The target is the CRISPR-associated protein Cas2 from Rhizobiaceae, possibly one domain of it. The binder is a minibinder of 94 residues. No laboratory measurements were used: the structures, and every effect on binding, are computational predictions.

Target sequence: MPPFILTFELVKKESAPLYRPLFRDLMRHGAHKYQLSCWLVNVANTAAEVHDYYQRFLLENDRLMVSELTHNHKHERYHKDTDSWIEANPPFR

Starting design: SLEEKIEELIEALKKYEGVPGFKELIKLVKKAKTEEQKEKALDLLILFAAQLKLWINKGGKNADAFKESFKENIEAMKDFFGDFGKEAIELLFQ

In silico complex, binder last:
Amino acid sequence: MPPFILTFELVKKESAPLYRPLFRDLMRHGAHKYQLSCWLVNVANTAAEVHDYYQRFLLENDRLMVSELTHNHKHERYHKDTDSWIEANPPFR
Amino acid sequence: SLEEKIEELIEALKKYEGVPGFKELIKLVKKAKTEEQKEKALDLLILFAAQLKLWINKGGKNADAFKESFKENIEAMKDFFGDFGKEAIELLFQ
């Protein structure tokens, strides 16, 4: 299962109760928050399928982008959890 | 119901009760009385279960690293977890 980057821009605070279903689902799937509004998720789907699934948790004016994480990525100043998560859910390509 | 979901998850995690932070987390979760507190308790349990699965899949070693990872995940969502998250960290790192 390839890892995906989910990035979103929410019109309300992440703490707003209406987003609880979004974050509960991300946590249930073992997704990893690595930046504000940026998550890694590992699922057996296409990027389009992942996008359409998570869009259901969002408000009309929320923004969402989903992209596959590849080996050609770089990160700095992230916690060991991000490295460990990617190691457990490695890119395909 | 929230209570039923919480109890089901506690029971599913019971075989891991020797895992770092389990007893402290259950103690906190059982204090939840309002529906909002129960929602946050369920959210903390879901996070714990997901982090535990990852830690076990990596061999279940280094209990301090697991506790630090759980703390960091709570802090990344501190507005979401609020005071419940702060209390969880305090109990975990007594």

The binder meets the target mainly through its third and fourth helices. On helix 3, Glu36, Glu39 and Asp43 form salt bridges with the target's Arg20 and Arg24, while Leu42, Ile46 and Leu47 rest against Arg24, Met27 and Arg28. On helix 4, Met77, Phe80 and Phe81 cover a greasy patch around the target's Phe23 and Met27. Further along that helix, Ser69 and Asn73 hydrogen-bond to the target's Asp81, Glu72 lies against His79 and near Asp81, and the backbone of Ala76 hydrogen-bonds to Lys33. This is the first working design.

## Trial 1: I46D + E72G

Ile46, on helix 3, lies against the target's Arg24, Met27 and Arg28. Glu72, on helix 4, touches His79 and sits close to Asp81, a residue of like charge. Does I46D + E72G hurt the binder's predicted binding?

Yes, the model ranks it worse, and the working design stays. Asp46 gains a salt bridge with the target's Arg28, but Gly72 only grazes Asp81. The pose shifts, and Glu36 loses its salt bridge with Arg20. A likely factor is that a charged Asp cannot replace Ile's greasy contact with Met27, though the two changes are not separated.

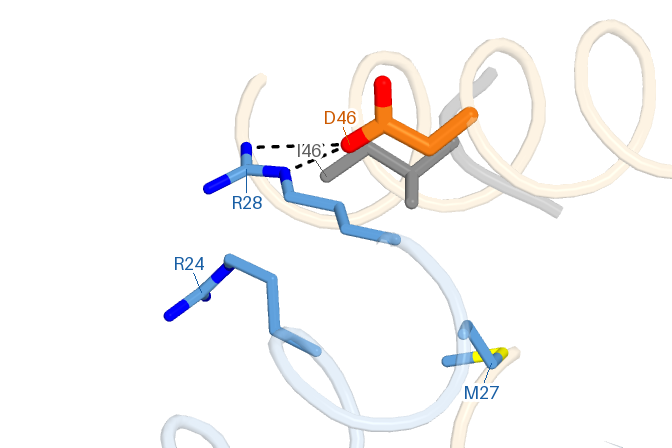
Close-up of I46D beside the target's Arg24, Met27 and Arg28, with the old side chain gray, the new one orange and the target's residues blue. Throughout, dashed lines are the polar contacts of just the one model drawn; some don't hold up in repeat predictions, and the text doesn't count them.

## Trial 2: L54I + K58P

Both residues sit toward the end of helix 3 and touch the target only lightly: Leu54 at Trp85 and Ala88, Lys58 at Ser84. Is the L54I + K58P variant worth pursuing for binding?

No, it is predicted to bind far worse, so the working design is unchanged. The model no longer places the binder with confidence, which leaves no new contacts to read. Proline fits poorly inside a helix, and that may contribute, but the pair hides each change's share.

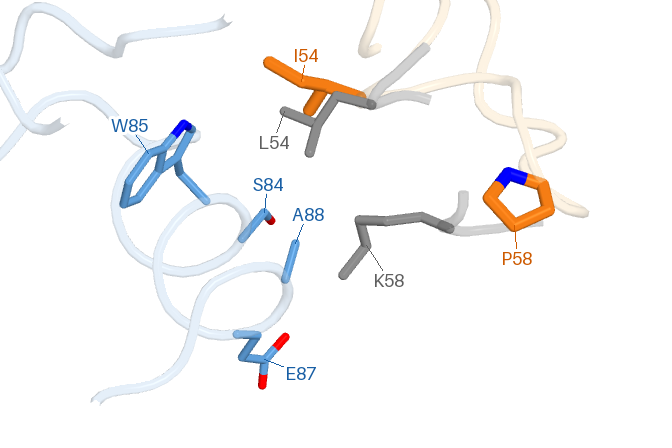
Close-up of L54I + K58P with the target's Ser84, Trp85, Glu87 and Ala88.

## Trial 3: A50G

Ala50, midway along helix 3, makes slight contact with the target's Met27 and Gly30. Is A50G likely to hurt the interaction with the target?

No, it is predicted to help, and A50G joins the working design. Gly50 still makes only slight contact, now with Met27, Arg28 and Gly30. Nearby, Leu54 settles against the target's Gly30, while Asp43 gives up its contact with Met27. Perhaps the smaller residue lets the surfaces fit more closely here.

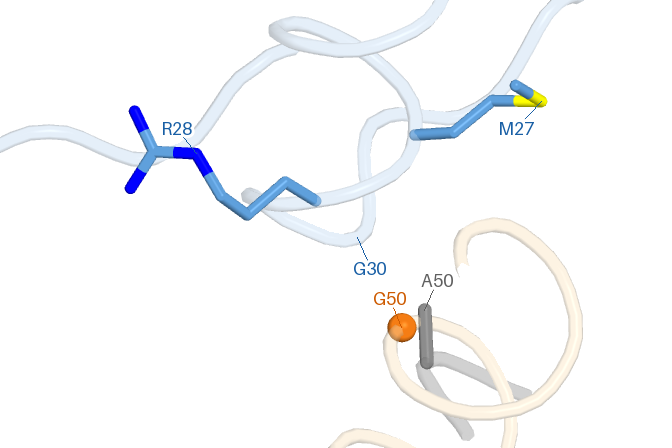
Close-up of A50G with the target's Met27, Arg28 and Gly30.

## Trial 4: A76Q

Ala76, on helix 4, hydrogen-bonds through its backbone to the target's Lys33. What is the likely effect of A76Q?

Likely a loss in binding, by the model's ranking; the working design stays. Gln76 keeps the backbone bond and adds a hydrogen bond to the target's His79, but Glu72 loses its own bond to His79. One contact seems to be traded for another, which does not fully explain the loss.

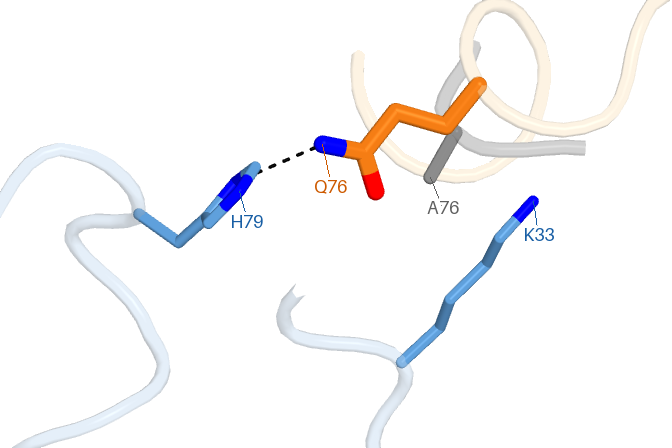
Close-up of A76Q with the target's Lys33 and His79.

## Trial 5: D43W + A76P

In the working design, Asp43 forms salt bridges with the target's Arg20 and Arg24 and lies against Arg20. Ala76 makes the backbone hydrogen bond to Lys33. Does the D43W + A76P variant show enhanced predicted affinity over the working design?

No, it is much diminished, and the change is not kept. The model finds no trustworthy placement for this variant. Trp is large and uncharged, so it cannot form Asp43's salt bridges; that probably matters, but A76P may be just as responsible.

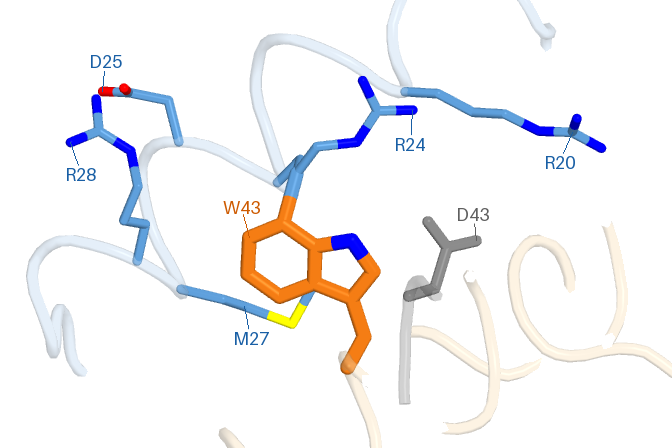
Close-up of D43W with the target's Arg20, Arg24, Asp25, Met27 and Arg28.

## Trial 6: E39R

Glu39, on helix 3, lies along the target's Arg20, forms a salt bridge with Arg24 and hydrogen-bonds to Arg24 through its backbone. Does E39R hurt the binder's predicted binding?

Yes, by a large margin, and the working design stays. Arg39 still lies against the target's Arg20, but both links to Arg24 are gone. With only one change made, the inference is fairly direct: a positive side chain is ill suited to a site lined with arginines.

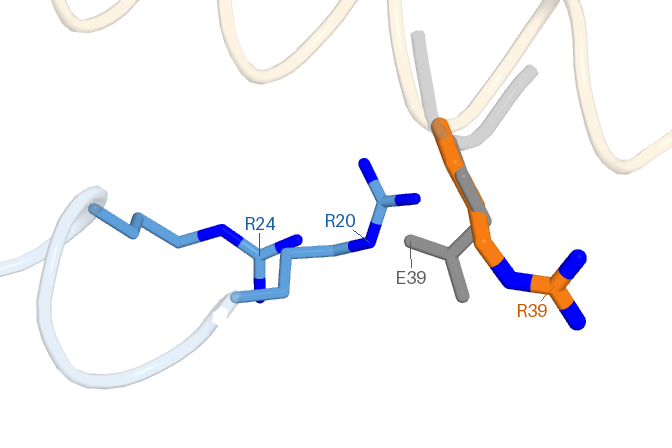
Close-up of E39R with the target's Arg20 and Arg24.

## Trial 7: D43N + K58E

Asp43 holds its salt bridges with the target's Arg20 and Arg24, and Lys58 rests against Ala88. Is the D43N + K58E variant worth pursuing for binding?

No, it is predicted to bind far worse, and it is set aside. Again the model cannot settle on a placement. Asn is close to Asp in size but carries no charge, so losing the salt bridges is a plausible cause. K58E reverses a charge at the same time, so the blame cannot be assigned.

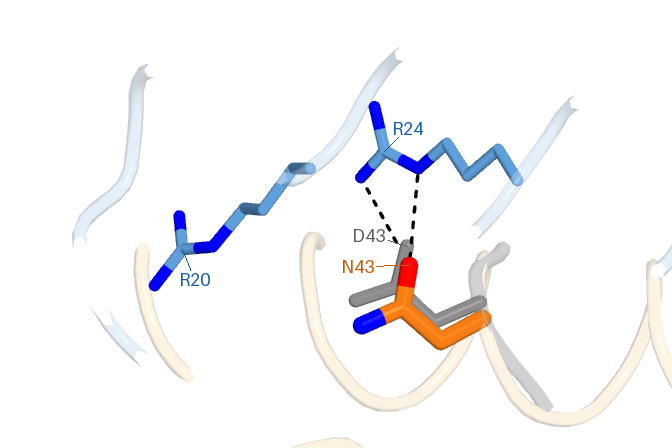
Close-up of D43N with the target's Arg20 and Arg24.

## Trial 8: L47Q + F80N

Leu47, on helix 3, sits on the target's Met27. Phe80, on helix 4, covers Arg20, Phe23 and Met27. Is L47Q + F80N likely to hurt the interaction with the target?

Yes, the model expects a large loss, and the working design stays. Gln47 keeps its contact with Met27, while Asn80 only brushes the target's Glu14 and Phe23. A small polar side chain probably cannot fill the space of an aromatic ring, although L47Q may also contribute.

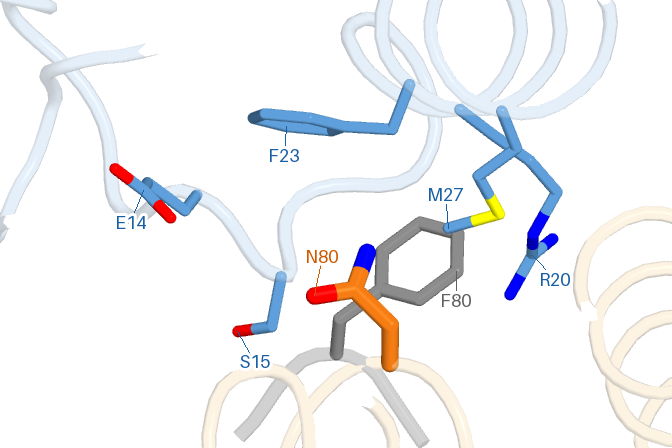
Close-up of F80N with the target's Glu14, Ser15, Arg20, Phe23 and Met27.

## Trial 9: L54A

Leu54 now rests against the target's Gly30 and Trp85. What is the likely effect of L54A?

Likely no real change in predicted binding, so the working design is left as it is. Ala54 has no lasting contact with the target, and Glu72 also loses its contacts with His79. Since Ala is too short to replace Leu's reach, the contacts lost here appear to contribute little.

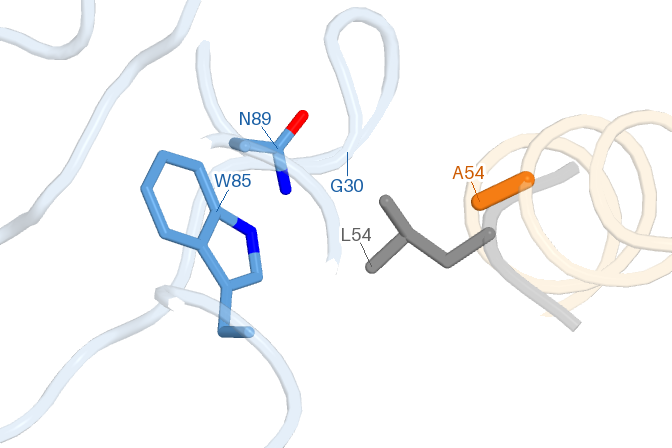
Close-up of L54A with the target's Gly30, Trp85 and Asn89.

## Trial 10: I46L + F81V

Ile46 lies against the target's Arg24, Met27 and Arg28, and Phe81, on helix 4, touches Met27. Does the I46L + F81V variant show enhanced predicted affinity over the working design?

No, it is far weaker in the ranking, and the working design stays. Leu46 only skims its three old partners, and Val81 has no steady contact. New hydrogen bonds from Gln51 to the target's Asp81 and from Lys58 to Ser84 do not make up for this. Val is smaller than Phe, which may explain the lost contact at 81, but the two effects cannot be split.

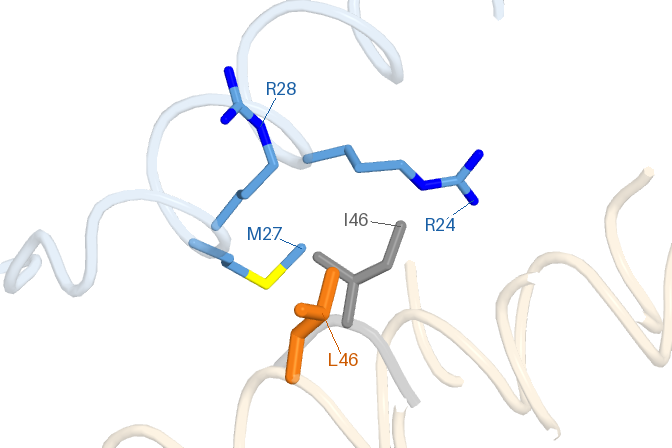
Close-up of I46L with the target's Arg24, Met27 and Arg28.

## Trial 11: E39D + D43P

Glu39 and Asp43 both form salt bridges on the arginine side of the site, Glu39 with the target's Arg24 and Asp43 with Arg20 and Arg24. Does E39D + D43P hurt the binder's predicted binding?

Yes, severely, and the pair is not carried forward. Asp39 forms salt bridges with both arginines but loses the backbone hydrogen bond to Arg24. Pro43 touches the target's Met27 instead. The pose shifts, and Ile46 comes away from Arg24 and Met27. Proline's lack of charge probably counts against it, though E39D is not tested apart.

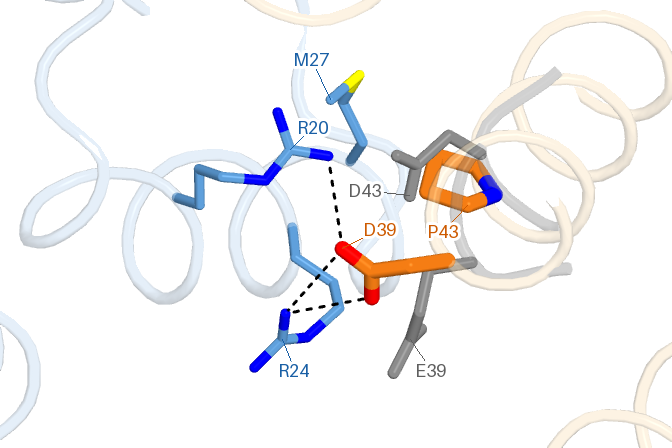
Close-up of E39D + D43P, the old binder laid onto the new pose, with the target's Arg20, Arg24 and Met27.

## Trial 12: I46V + F81L

The same two positions return: Ile46 against the target's Arg24, Met27 and Arg28, and Phe81 against Met27. Is the I46V + F81L variant worth pursuing for binding?

No, it is predicted to bind worse, and the working design stays. Val46 keeps all three contacts, but Leu81 holds none, even as Asp43 regains Met27. Leu lacks Phe's aromatic ring, which may matter at 81, but Val46 is also smaller than Ile and could share the cost.

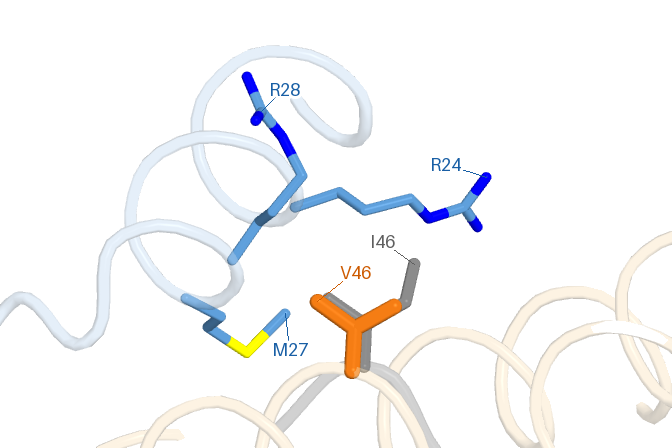
Close-up of I46V with the target's Arg24, Met27 and Arg28.

## Trial 13: S69T + E72N

Ser69, on helix 4, hydrogen-bonds to the target's Asp81. Glu72 contacts His79, including by a hydrogen bond, but its negative charge lies near that of Asp81. Is S69T + E72N likely to hurt the interaction with the target?

No, it is predicted to help, and both changes enter the working design. Thr69 now rests against Asp81 without the hydrogen bond. Asn72 leaves His79, lies against the target's Lys80 and hydrogen-bonds to Asp81. Replacing a like charge with a neutral polar group is a plausible reason, though S69T came along with it.

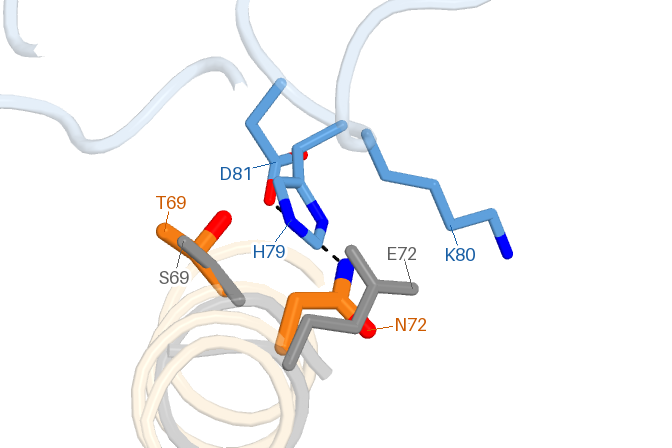
Close-up of S69T + E72N with the target's His79, Lys80 and Asp81.

## Trial 14: F80K

Phe80 covers the target's Arg20, Phe23 and Met27. What is the likely effect of F80K?

Likely a loss in binding, according to the model, so the working design stays. The binder's new Lys80 still touches the target's Phe23 and Met27, but its positive charge now sits near Arg20. Phe81 also loses Met27. The binder's Glu68 gains a salt bridge with the target's own Lys80, without rescuing the ranking. Like charges beside Arg20 are a probable cause.

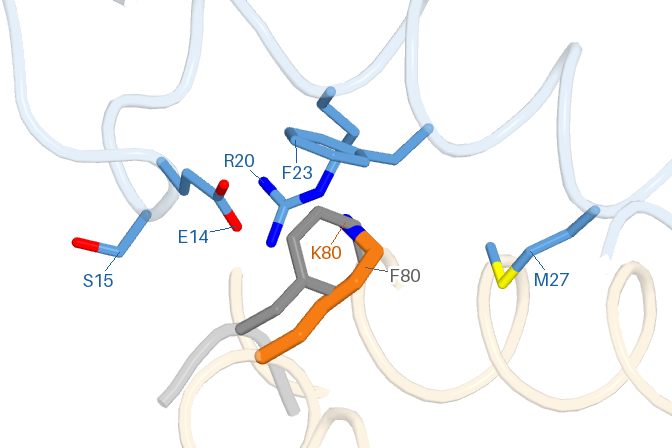
Close-up of F80K with the target's Glu14, Ser15, Arg20, Phe23 and Met27.

## Trial 15: L9E + L54Q

Leu9, on helix 1, has no steady contact with the target. Leu54, on helix 3, rests against Gly30. Does the L9E + L54Q variant show enhanced predicted affinity over the working design?

Yes, enhanced, and both changes are carried forward. Glu9 forms a salt bridge with the target's Arg28. Gln54 stays against Gly30 and hydrogen-bonds to Asn42 and Asn89, while Phe80 loses its contact with Met27. Charge pairing at 9 and polar pairing at 54 both suit their surroundings; which matters more is unknown.

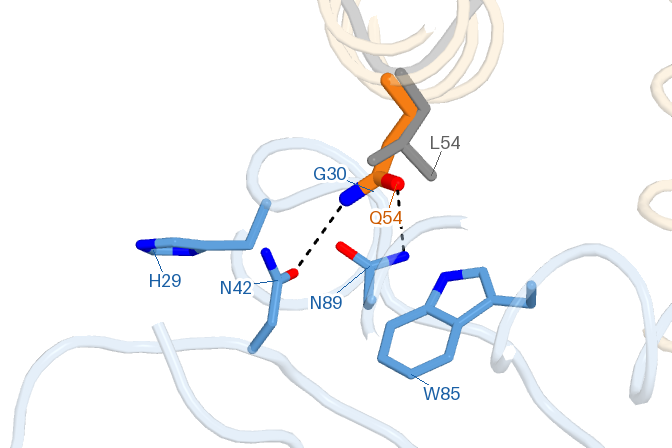
Close-up of L54Q with the target's His29, Gly30, Asn42, Trp85 and Asn89.

## Trial 16: L42Y + N57K

Leu42 lies against the target's Arg24, and Asn57, near the end of helix 3, has no steady contact. Does L42Y + N57K hurt the binder's predicted binding?

No, it is essentially unchanged, and the working design stays. Tyr42 keeps Arg24. Lys57 hydrogen-bonds to the target's Asn42 and Asn89 and touches Ala88, while Gln54 loses its bond to Asn42 but gains one to the backbone of Gly30. The new polar contacts may partly replace old ones, leaving little net gain.

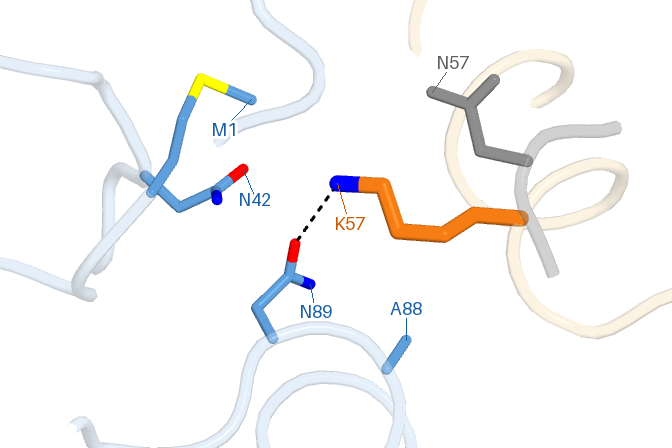
Close-up of N57K with the target's Met1, Asn42, Ala88 and Asn89.

## The final design

The best design is the one reached with L9E + L54Q. Relative to the start it carries L9E, A50G, L54Q, S69T and E72N, and it is predicted to bind far better.

Final design: SLEEKIEEEIEALKKYEGVPGFKELIKLVKKAKTEEQKEKALDLLILFAGQLKQWINKGGKNADAFKETFKNNIEAMKDFFGDFGKEAIELLFQ

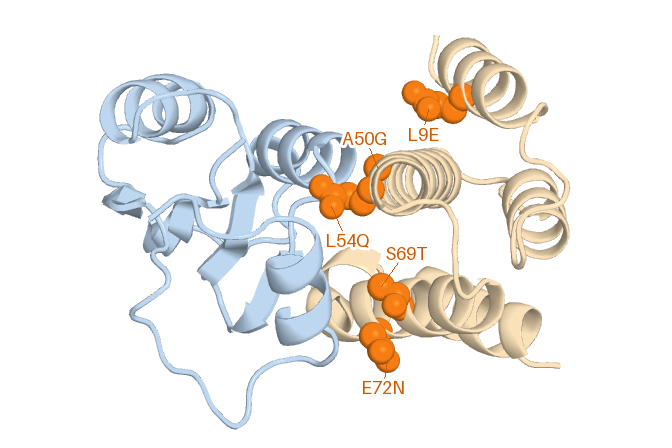
The whole final complex, with the target pale blue, the binder pale orange and the side chains that differ from the start as orange spheres.

## What this target wants from a binder

The predictions favor negative side chains facing the target's Arg20 and Arg24. Glu39 has the clearest support, since reversing its charge alone costs a great deal. Asp43 points the same way: Trp, Asn and Pro all accompany large losses, though always with a second change. Glu9 opposite Arg28 fits the pattern, but was tried only with L54Q.

Around the target's Phe23 and Met27, they favor greasy side chains. Phe80 should stay aromatic, as Lys alone is worse and Asn, in a pair, far worse. Ile46 and Phe81 are best kept, with less certainty, because every replacement was tested in a pair.

Near Asp81, a neutral polar residue such as Asn72 looks better than a negative one, with Thr69 sharing the credit. Ala76 is best left small, since Gln alone is worse. Gly50 is favored on its own.

Position 54 is tolerant: Ala changes little, and Gln appears in a favorable pair. L42Y and N57K together add nothing clear. What to avoid is positive charge beside the target's arginines, polar replacements for Phe80, and proline in helices 3 and 4, where each of its trials goes badly, though never tested alone.